The target is a bacterial YdhG-like domain-containing protein, and the binder is an 83-residue helical miniprotein.

Target sequence: MQNVNFSSVGEFLDYLPDNERKIVEILRHIVQDSIPDVKEKLSYNVPYFSRYYRICFIWPAAVPWGKVKLNGVQLGFCNGYLLQDEDDYLEKGNRKQVYSKTFHSVKEIDEALIRSFIYEAVAVDEALHQEKRKTKS

Starting binder sequence: QKTKSERRKARVKILEKIEQMLKQGMSPEQLAEILREAIAELKKENGDFSKEEAIRFLRVIRAVLKNNGVNVDYFEKVLRELQ

A model of the two together, with the target as the first chain:
Amino acid sequence: MQNVNFSSVGEFLDYLPDNERKIVEILRHIVQDSIPDVKEKLSYNVPYFSRYYRICFIWPAAVPWGKVKLNGVQLGFCNGYLLQDEDDYLEKGNRKQVYSKTFHSVKEIDEALIRSFIYEAVAVDEALHQEKRKTKS
Amino acid sequence: QKTKSERRKARVKILEKIEQMLKQGMSPEQLAEILREAIAELKKENGDFSKEEAIRFLRVIRAVLKNNGVNVDYFEKVLRELQ
């Protein structure tokens, strides 16, 4: 497996097949519009989004994830286990904390639903930060 | 009979309304309306919607409002009284 190493989000986007890039660009817009003061950094060659802690990431199948066989583009929630997901909309996979949703086309993106999960994730991030501040003083 | 999906859709609708009000400038009357809608969700908990779930949603609303520069002192007061 060849190593991929992107120096910027622009390089990451340019690497992607057209279908995956279109999905990534829409998800990036939704995330950046929904998270105040969001920081975007590449980790594992994919964009991660944070405020106090890492909140979510976007992982297209074109970027290797070890030996995991991906299809489509994942929007992953780093503390997904703390979100209220009554309908099991998020996919758990083999991880205990990270839940995600996989998109295979732009038509599958329900922006209002995605924003609702992102807003909850922002509230979780803020609550975790508040609890850490209390234990530090 | 509401399903779990219909309850999620109701929360999504309230958040969409908040988004529209934030774009137009949030008035005290609009904030009171949002709070009344969120509290009405509490009153629909005939065993299906717990007080804890309602408080979690109110905290999400507070975070969205606060992060968009809306004064949330009244909202904080209501949250304290519910807890």

The site on the target combines a helical stretch from Ala112 to Glu126, an acidic loop from Gln84 to Asp87, and an edge around Pro36 and Arg51. The binder faces it with helices 1 and 3. All structures and binding effects described here are computed, and none has been measured. Each variant is built on and compared with the reference, the best design up to that point. Substituted residues belong to the binder, and the partners they contact belong to the target.

## Variant 1

This variant has lysine in place of Arg8, glutamine in place of Arg11, proline in place of Val12 and isoleucine in place of Val60. Both arginines pair with target Glu86, and Arg8 also reaches Gln84, Leu113, Ser116, Phe117 and Glu120. Val12 rests on Ala112 and Leu113, and Val60 on Tyr119 and Glu120.

Predicted affinity is far lower, and no reliable bound arrangement emerges. Proline may distort helix 1, but the four effects cannot be separated.

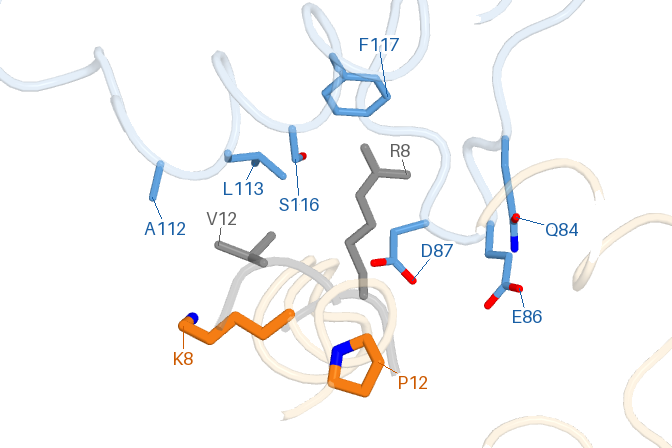
Lysine in place of Arg8 and proline in place of Val12 near target Glu86, Ala112 and Leu113, with old side chains gray, new ones orange and target residues blue. Here and below, any dashes link polar atoms that lie close in one sampled model; a bond that most other predictions lack is treated as absent in the text.

## Variant 2

Tyrosine in place of Arg11 changes a helix 1 residue that forms a salt bridge with target Glu86.

The variant underperforms badly in silico. The tyrosine makes no lasting contact with the target, which suggests that the acidic loop needs a positive partner here.

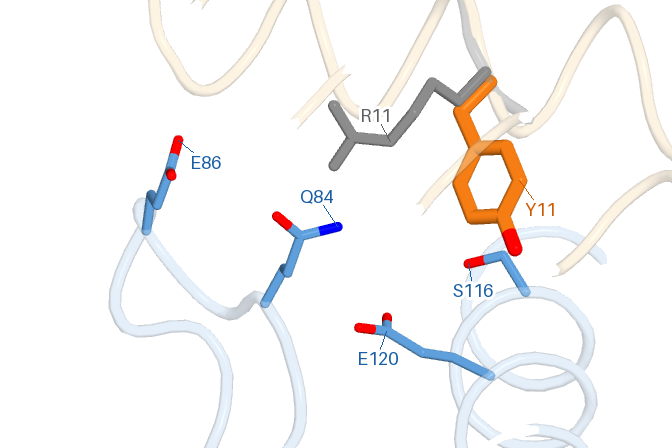
Tyrosine in place of Arg11, with target Gln84, Glu86 and Glu120.

## Variant 3

The substitutions are leucine in place of Lys4, alanine in place of Arg8, aspartate in place of Glu19 and asparagine in place of Val64. Lys4 lies against target Glu86, while Arg8 bridges loop and helix. Glu19 and Val64 both touch Tyr119, the former with a hydrogen bond.

The predicted effect is strongly negative, and the binder's placement is uncertain. Lost positive charge and a more polar neighbor for Tyr119 are both possible causes.

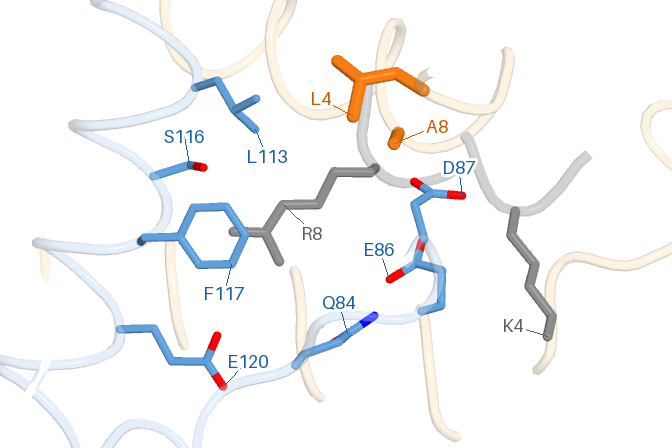
Alanine in place of Arg8 and leucine in place of Lys4, with target Glu86, Asp87 and Glu120.

## Variant 4

Here the binder has phenylalanine in place of Leu15, valine in place of Glu19, isoleucine in place of Val60 and isoleucine in place of Lys66. The first three original residues surround target Tyr119, whereas Lys66 has no regular partner.

It is predicted to bind much worse, with no dependable model of the complex. Added bulk around Tyr119 and the loss of Glu19's hydrogen-bonding group may contribute.

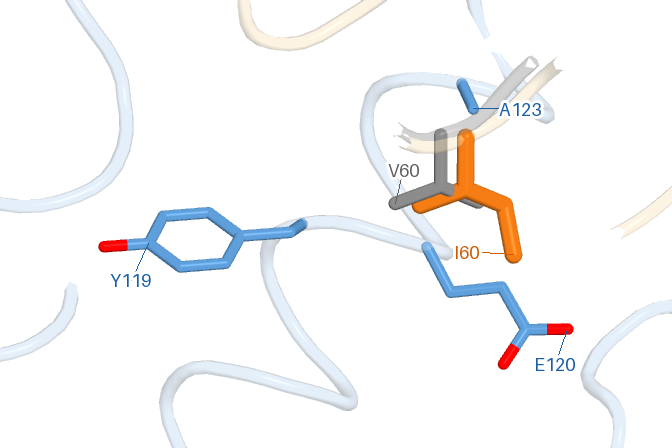
Isoleucine in place of Val60, with target Tyr119, Glu120 and Ala123.

## Variant 5

Valine in place of Ser5 alters a residue near the start of helix 1 that makes a backbone hydrogen bond to target Asp87.

Predicted affinity falls sharply, and the binder finds no well-defined position. The contacts do not explain this, since valine has the same backbone, although its branched, nonpolar side chain may suit the acidic loop poorly.

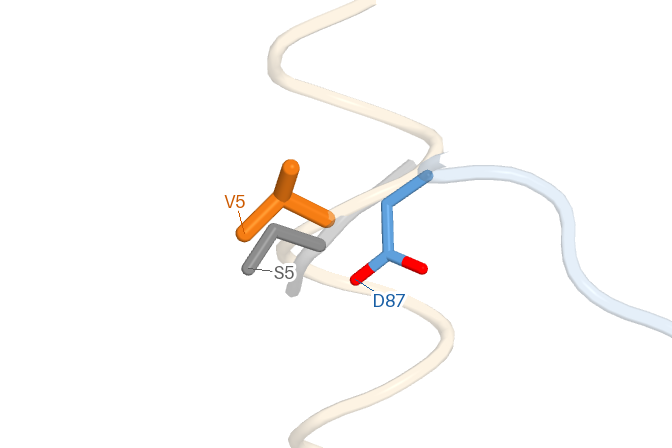
Valine in place of Ser5, beside target Asp87.

## Variant 6

This variant combines methionine in place of Ser5, histidine in place of Arg8, leucine in place of Val12 and leucine in place of Glu53. Ser5, Arg8 and Glu53 contact the target's acidic loop, and Val12 sits on Ala112 and Leu113.

It underperforms the reference by a wide margin in silico and yields no trustworthy complex. Position 5 again becomes nonpolar, but the other substitutions could equally be responsible.

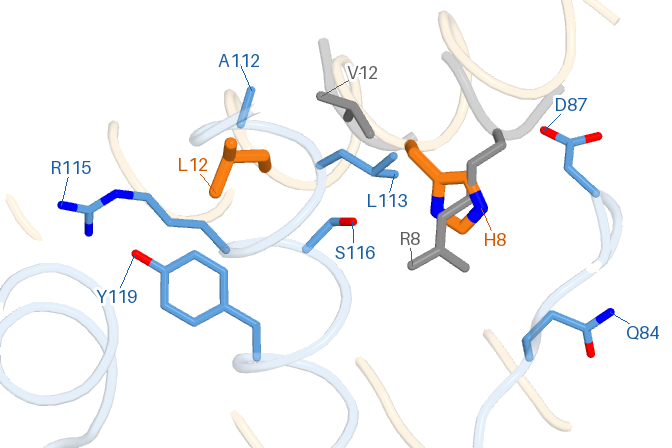
Histidine in place of Arg8 and leucine in place of Val12, with target Gln84, Ala112 and Leu113.

## Variant 7

Valine in place of Arg8 is the only substitution. The arginine forms salt bridges with target Glu86 and Glu120, hydrogen bonds to Ser116 and the Gln84 backbone, and lies on Leu113 and Phe117.

Predicted affinity is about the same, and the reference is retained. Val8 touches only Glu86, while binder Ser5 gains a hydrogen bond to Asp87. Arg8 thus appears dispensable despite its network, so its loss alone need not explain the earlier results.

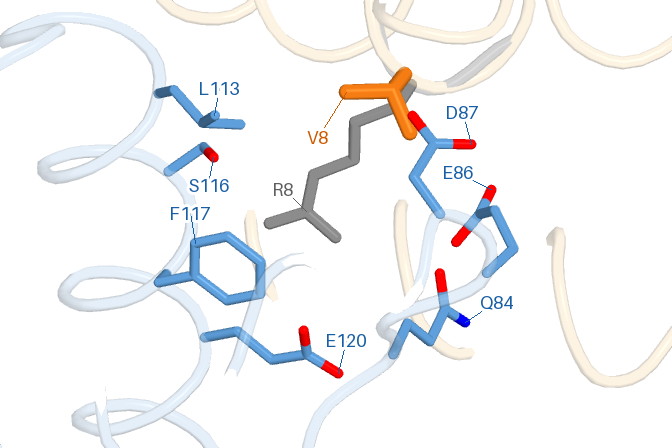
Valine in place of Arg8, with target Glu86, Leu113, Phe117 and Glu120.

## Variant 8

Helix 3 receives phenylalanine in place of Arg56, which pairs with target Glu120 and hydrogen bonds to the Leu82 backbone.

The variant outperforms the reference in silico and replaces it. The ring settles against Gln84, Glu120 and Val124. Elsewhere, binder Arg11 gains a hydrogen bond to the Gln84 backbone, and Val60 reaches Ala123. A broad nonpolar face probably covers Val124 and the neighboring side-chain carbons well enough to outweigh an exposed salt bridge.

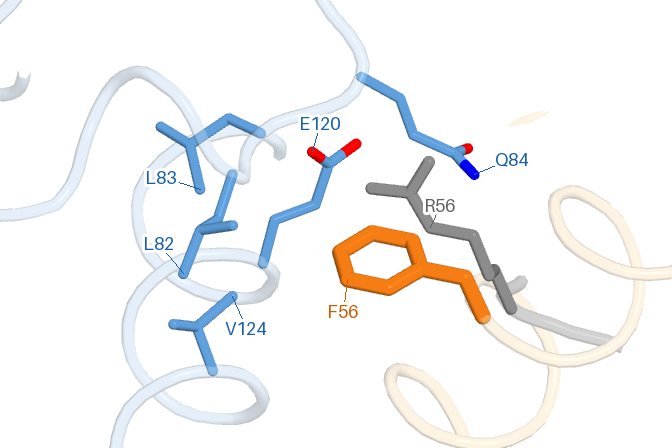
Phenylalanine in place of Arg56, with target Leu82, Gln84, Glu120 and Val124.

## Variant 9

With Phe56 retained, this variant adds tryptophan in place of Arg8, tyrosine in place of Arg59, serine in place of Arg62 and leucine in place of Val64. Arg8 still spans loop and helix, Arg59 grazes target Ala123, Arg62 has no stable partner, and Val64 meets Tyr119.

The predicted effect is large and negative, and the bound geometry is unresolved. Crowding, or the removal of positive charges facing an acidic site, could account for it.

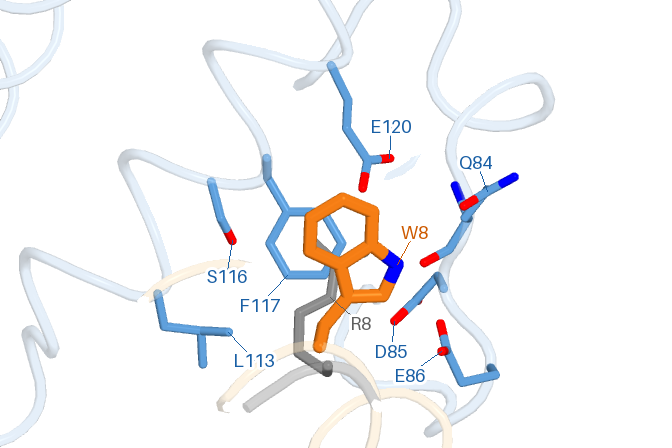
Tryptophan in place of Arg8, overlaid on the reference's pose, with target Gln84, Glu86, Phe117 and Glu120.

## Variant 10

The substitutions are aspartate in place of Glu19, glutamine in place of Glu53, leucine in place of Phe56 and isoleucine in place of Arg59. Glu19 engages target Tyr119, and Glu53 engages Gln84. Phe56 covers Gln84, Glu120 and Val124, and Arg59 brushes Ala123.

The variant is predicted to bind far worse. Asp19 keeps Tyr119 and adds a salt bridge to Arg115, but Gln53 only skims Gln84 and Ile59 loses contact. Leu56 retains just Gln84, and the contacts that arrived with Phe56 disappear. Losing the ring is a plausible cause, though it is not isolated.

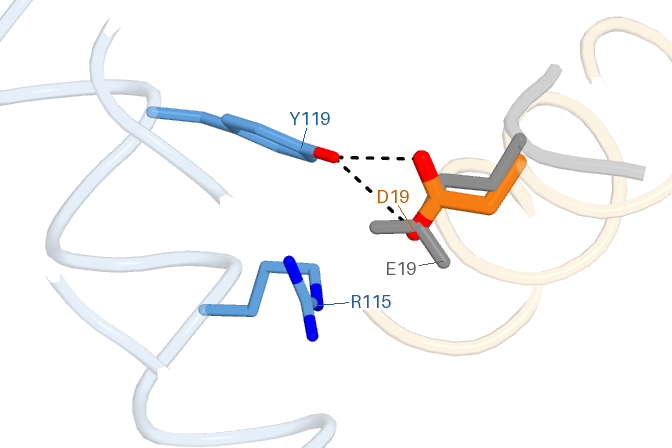
Aspartate in place of Glu19, with target Arg115 and Tyr119.

## Variant 11

Leucine in place of Val60 changes the middle of the helix 3 contact face, where valine rests on target Tyr119, Glu120 and Ala123.

Predicted affinity is much lower, and no credible docking results. The helices may approach too closely here to accommodate a longer side chain.

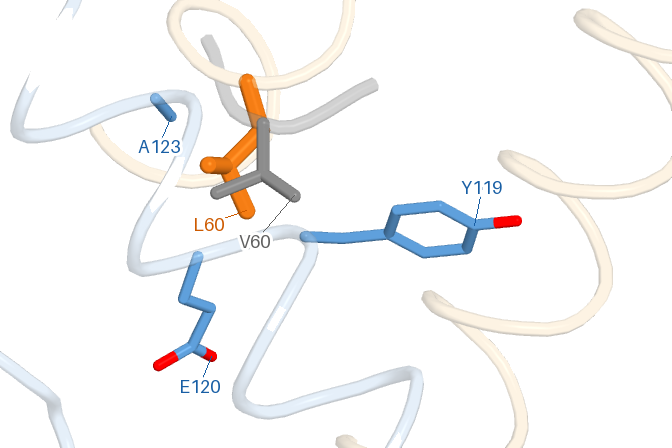
Leucine in place of Val60, with target Tyr119, Glu120 and Ala123.

## Variant 12

This variant carries proline in place of Lys4, asparagine in place of Gln20, leucine in place of Asn67 and valine in place of Phe75. Lys4 touches target Glu86, and Asn67 now hydrogen bonds to Arg51 and Glu126. Gln20 and Phe75 make no persistent target contact.

Predicted affinity is higher, and this becomes the reference. Leu67 nestles against Pro36, Tyr119 and Val122, and Pro4 against Glu86 and Asp87, while Asn20 and Val75 stay off the target. Binder Arg8 gains salt bridges to Asp85 and Glu86 but releases Ser116. Ser5 loses its bond to Asp87, and Leu15 leaves Tyr119.

Leucine plausibly suits its nonpolar patch, and proline is often tolerated near the start of a helix, but the gain belongs to the group as a whole.

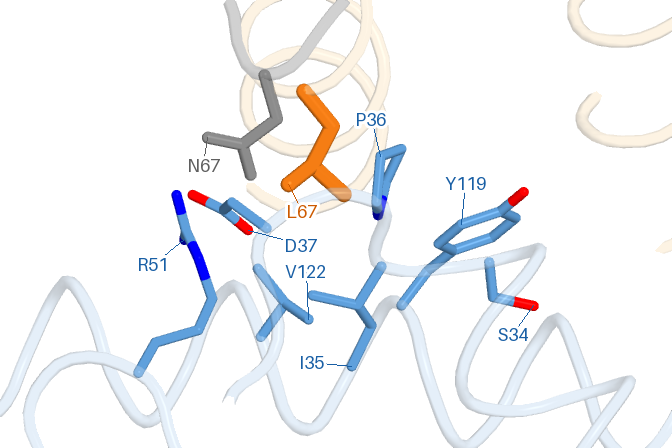
Leucine in place of Asn67, with target Pro36, Arg51, Tyr119 and Val122.

## Variant 13

The new reference receives threonine in place of Ser50, histidine in place of Phe56, leucine in place of Val60 and valine in place of Ala63. Ser50 lies in a loop without a target partner. The others line helix 3, facing Gln84, Tyr119, Glu120, Ala123 and Val124.

The variant underperforms heavily in silico. His56 hydrogen bonds to Glu120 but loses Val124, Leu60 keeps valine's partners, and Val63 extends to Tyr119 and Val122. Binder Pro4, Arg7 and Arg8 lose contacts with the acidic loop, though Ser5 and Arg8 regain hydrogen bonds. Given variant 11, Leu60 may suffice to explain the decline.

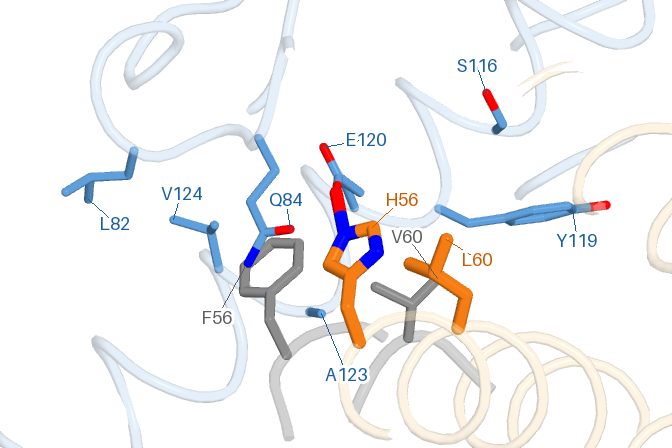
Histidine in place of Phe56 and leucine in place of Val60, with target Tyr119, Glu120 and Val124.

## Variant 14

Glutamate in place of Lys66 reverses the charge of a helix 3 residue that only just reaches target Glu126.

The predicted effect is neutral, and the substitution is not kept. Glu66 sits near the like-charged Glu126, and binder Arg8 loses its Glu86 salt bridge. Water probably screens the repulsion at this edge of the interface.

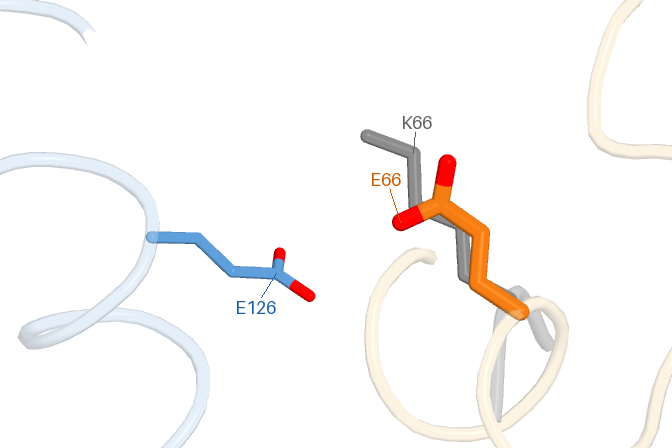
Glutamate in place of Lys66, beside target Glu126.

## Variant 15

Isoleucine in place of Arg59, which lightly touches target Ala123, is now tested alone.

Predicted affinity is essentially unchanged, so the reference stands. Ile59 makes the same faint contact. Binder Arg7 and Arg8 lose salt bridges to the acidic loop, while Arg8 regains Ser116 and Leu15 regains Tyr119. Position 59 seems peripheral, making it an unlikely cause of the decline in variant 10.

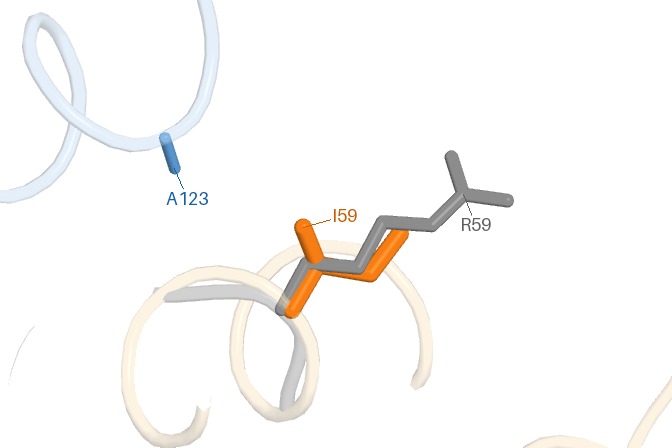
Isoleucine in place of Arg59, beside target Ala123.

## Variant 16

Leucine in place of Val60 is tested on the current reference, where valine contacts target Tyr119 and Glu120.

Again the variant is predicted to bind much worse. Leu60 keeps both partners, but helix 1 rearranges its contacts: Arg7 and Arg8 lose salt bridges to the acidic loop, while Ser5 reaches Asp87 and Val12 reaches Ser116. Variant 15 loses the same bridges harmlessly, so a poor fit at position 60 is the likelier reason.

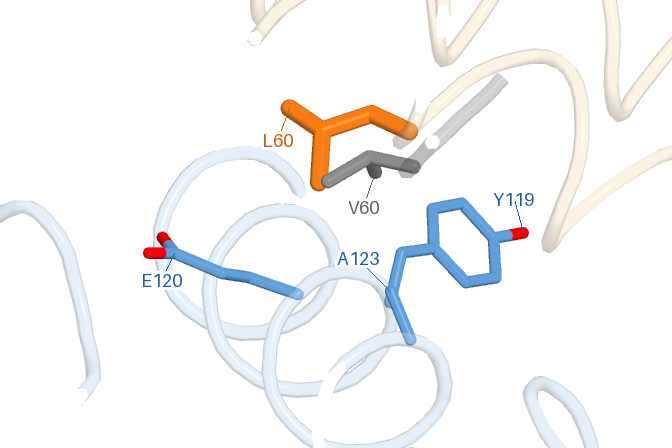
Leucine in place of Val60, with target Tyr119, Glu120 and Ala123.

## Variant 17

Valine in place of Ala63 enlarges a helix 3 residue that rests on target Ala123.

The variant performs on a par with the reference in silico and is not adopted. Val63 adds contact with Val122, but binder Leu67 loses that partner and Arg8 loses its Glu86 bridge. The packing appears to be exchanged rather than increased.

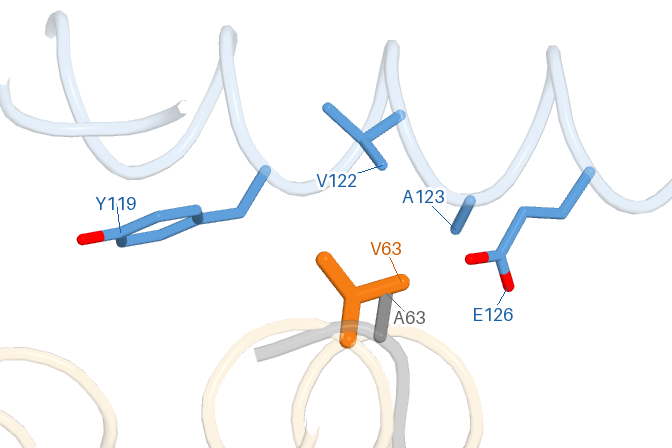
Valine in place of Ala63, with target Tyr119, Val122 and Ala123.

## What the predictions favor

The best design is variant 12, which carries Pro4, Asn20, Phe56, Leu67 and Val75. It is predicted to bind far better than the starting binder, with a confidently modelled interface.

Final binder sequence: QKTPSERRKARVKILEKIENMLKQGMSPEQLAEILREAIAELKKENGDFSKEEAIFFLRVIRAVLKLNGVNVDYVEKVLRELQ

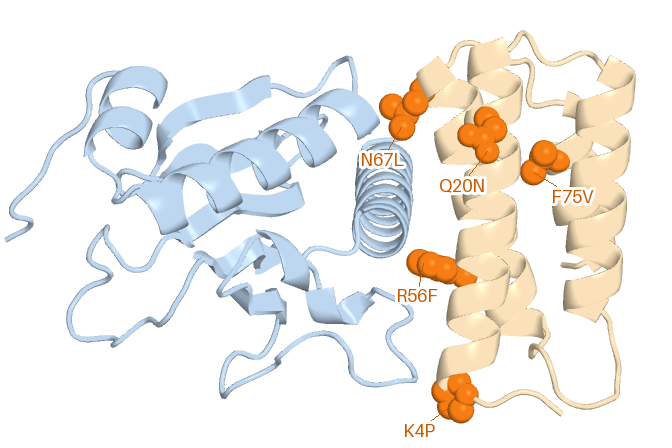
The final complex, with the target pale blue, the binder pale orange and side chains that differ from the start as orange spheres.

The predictions favor a closely fitted nonpolar face on binder helix 3. This means an aromatic ring at position 56 against target Gln84, Glu120 and Val124, and a compact valine at 60 against Tyr119 and Glu120. Leucine at 67, against Pro36, Tyr119 and Val122, also fits, though it is supported only in combination. Val64 and Glu19 flank Tyr119, and Val12 covers Ala112 and Leu113, but none is tested alone.

Toward the target's acidic loop, the predictions favor arginine at binder position 11 and serine at 5. Position 8 tolerates valine, 59 isoleucine, 63 valine and 66 glutamate, each without predicted gain. The clearest substitutions to avoid are leucine at 60, tyrosine at 11 and valine at 5.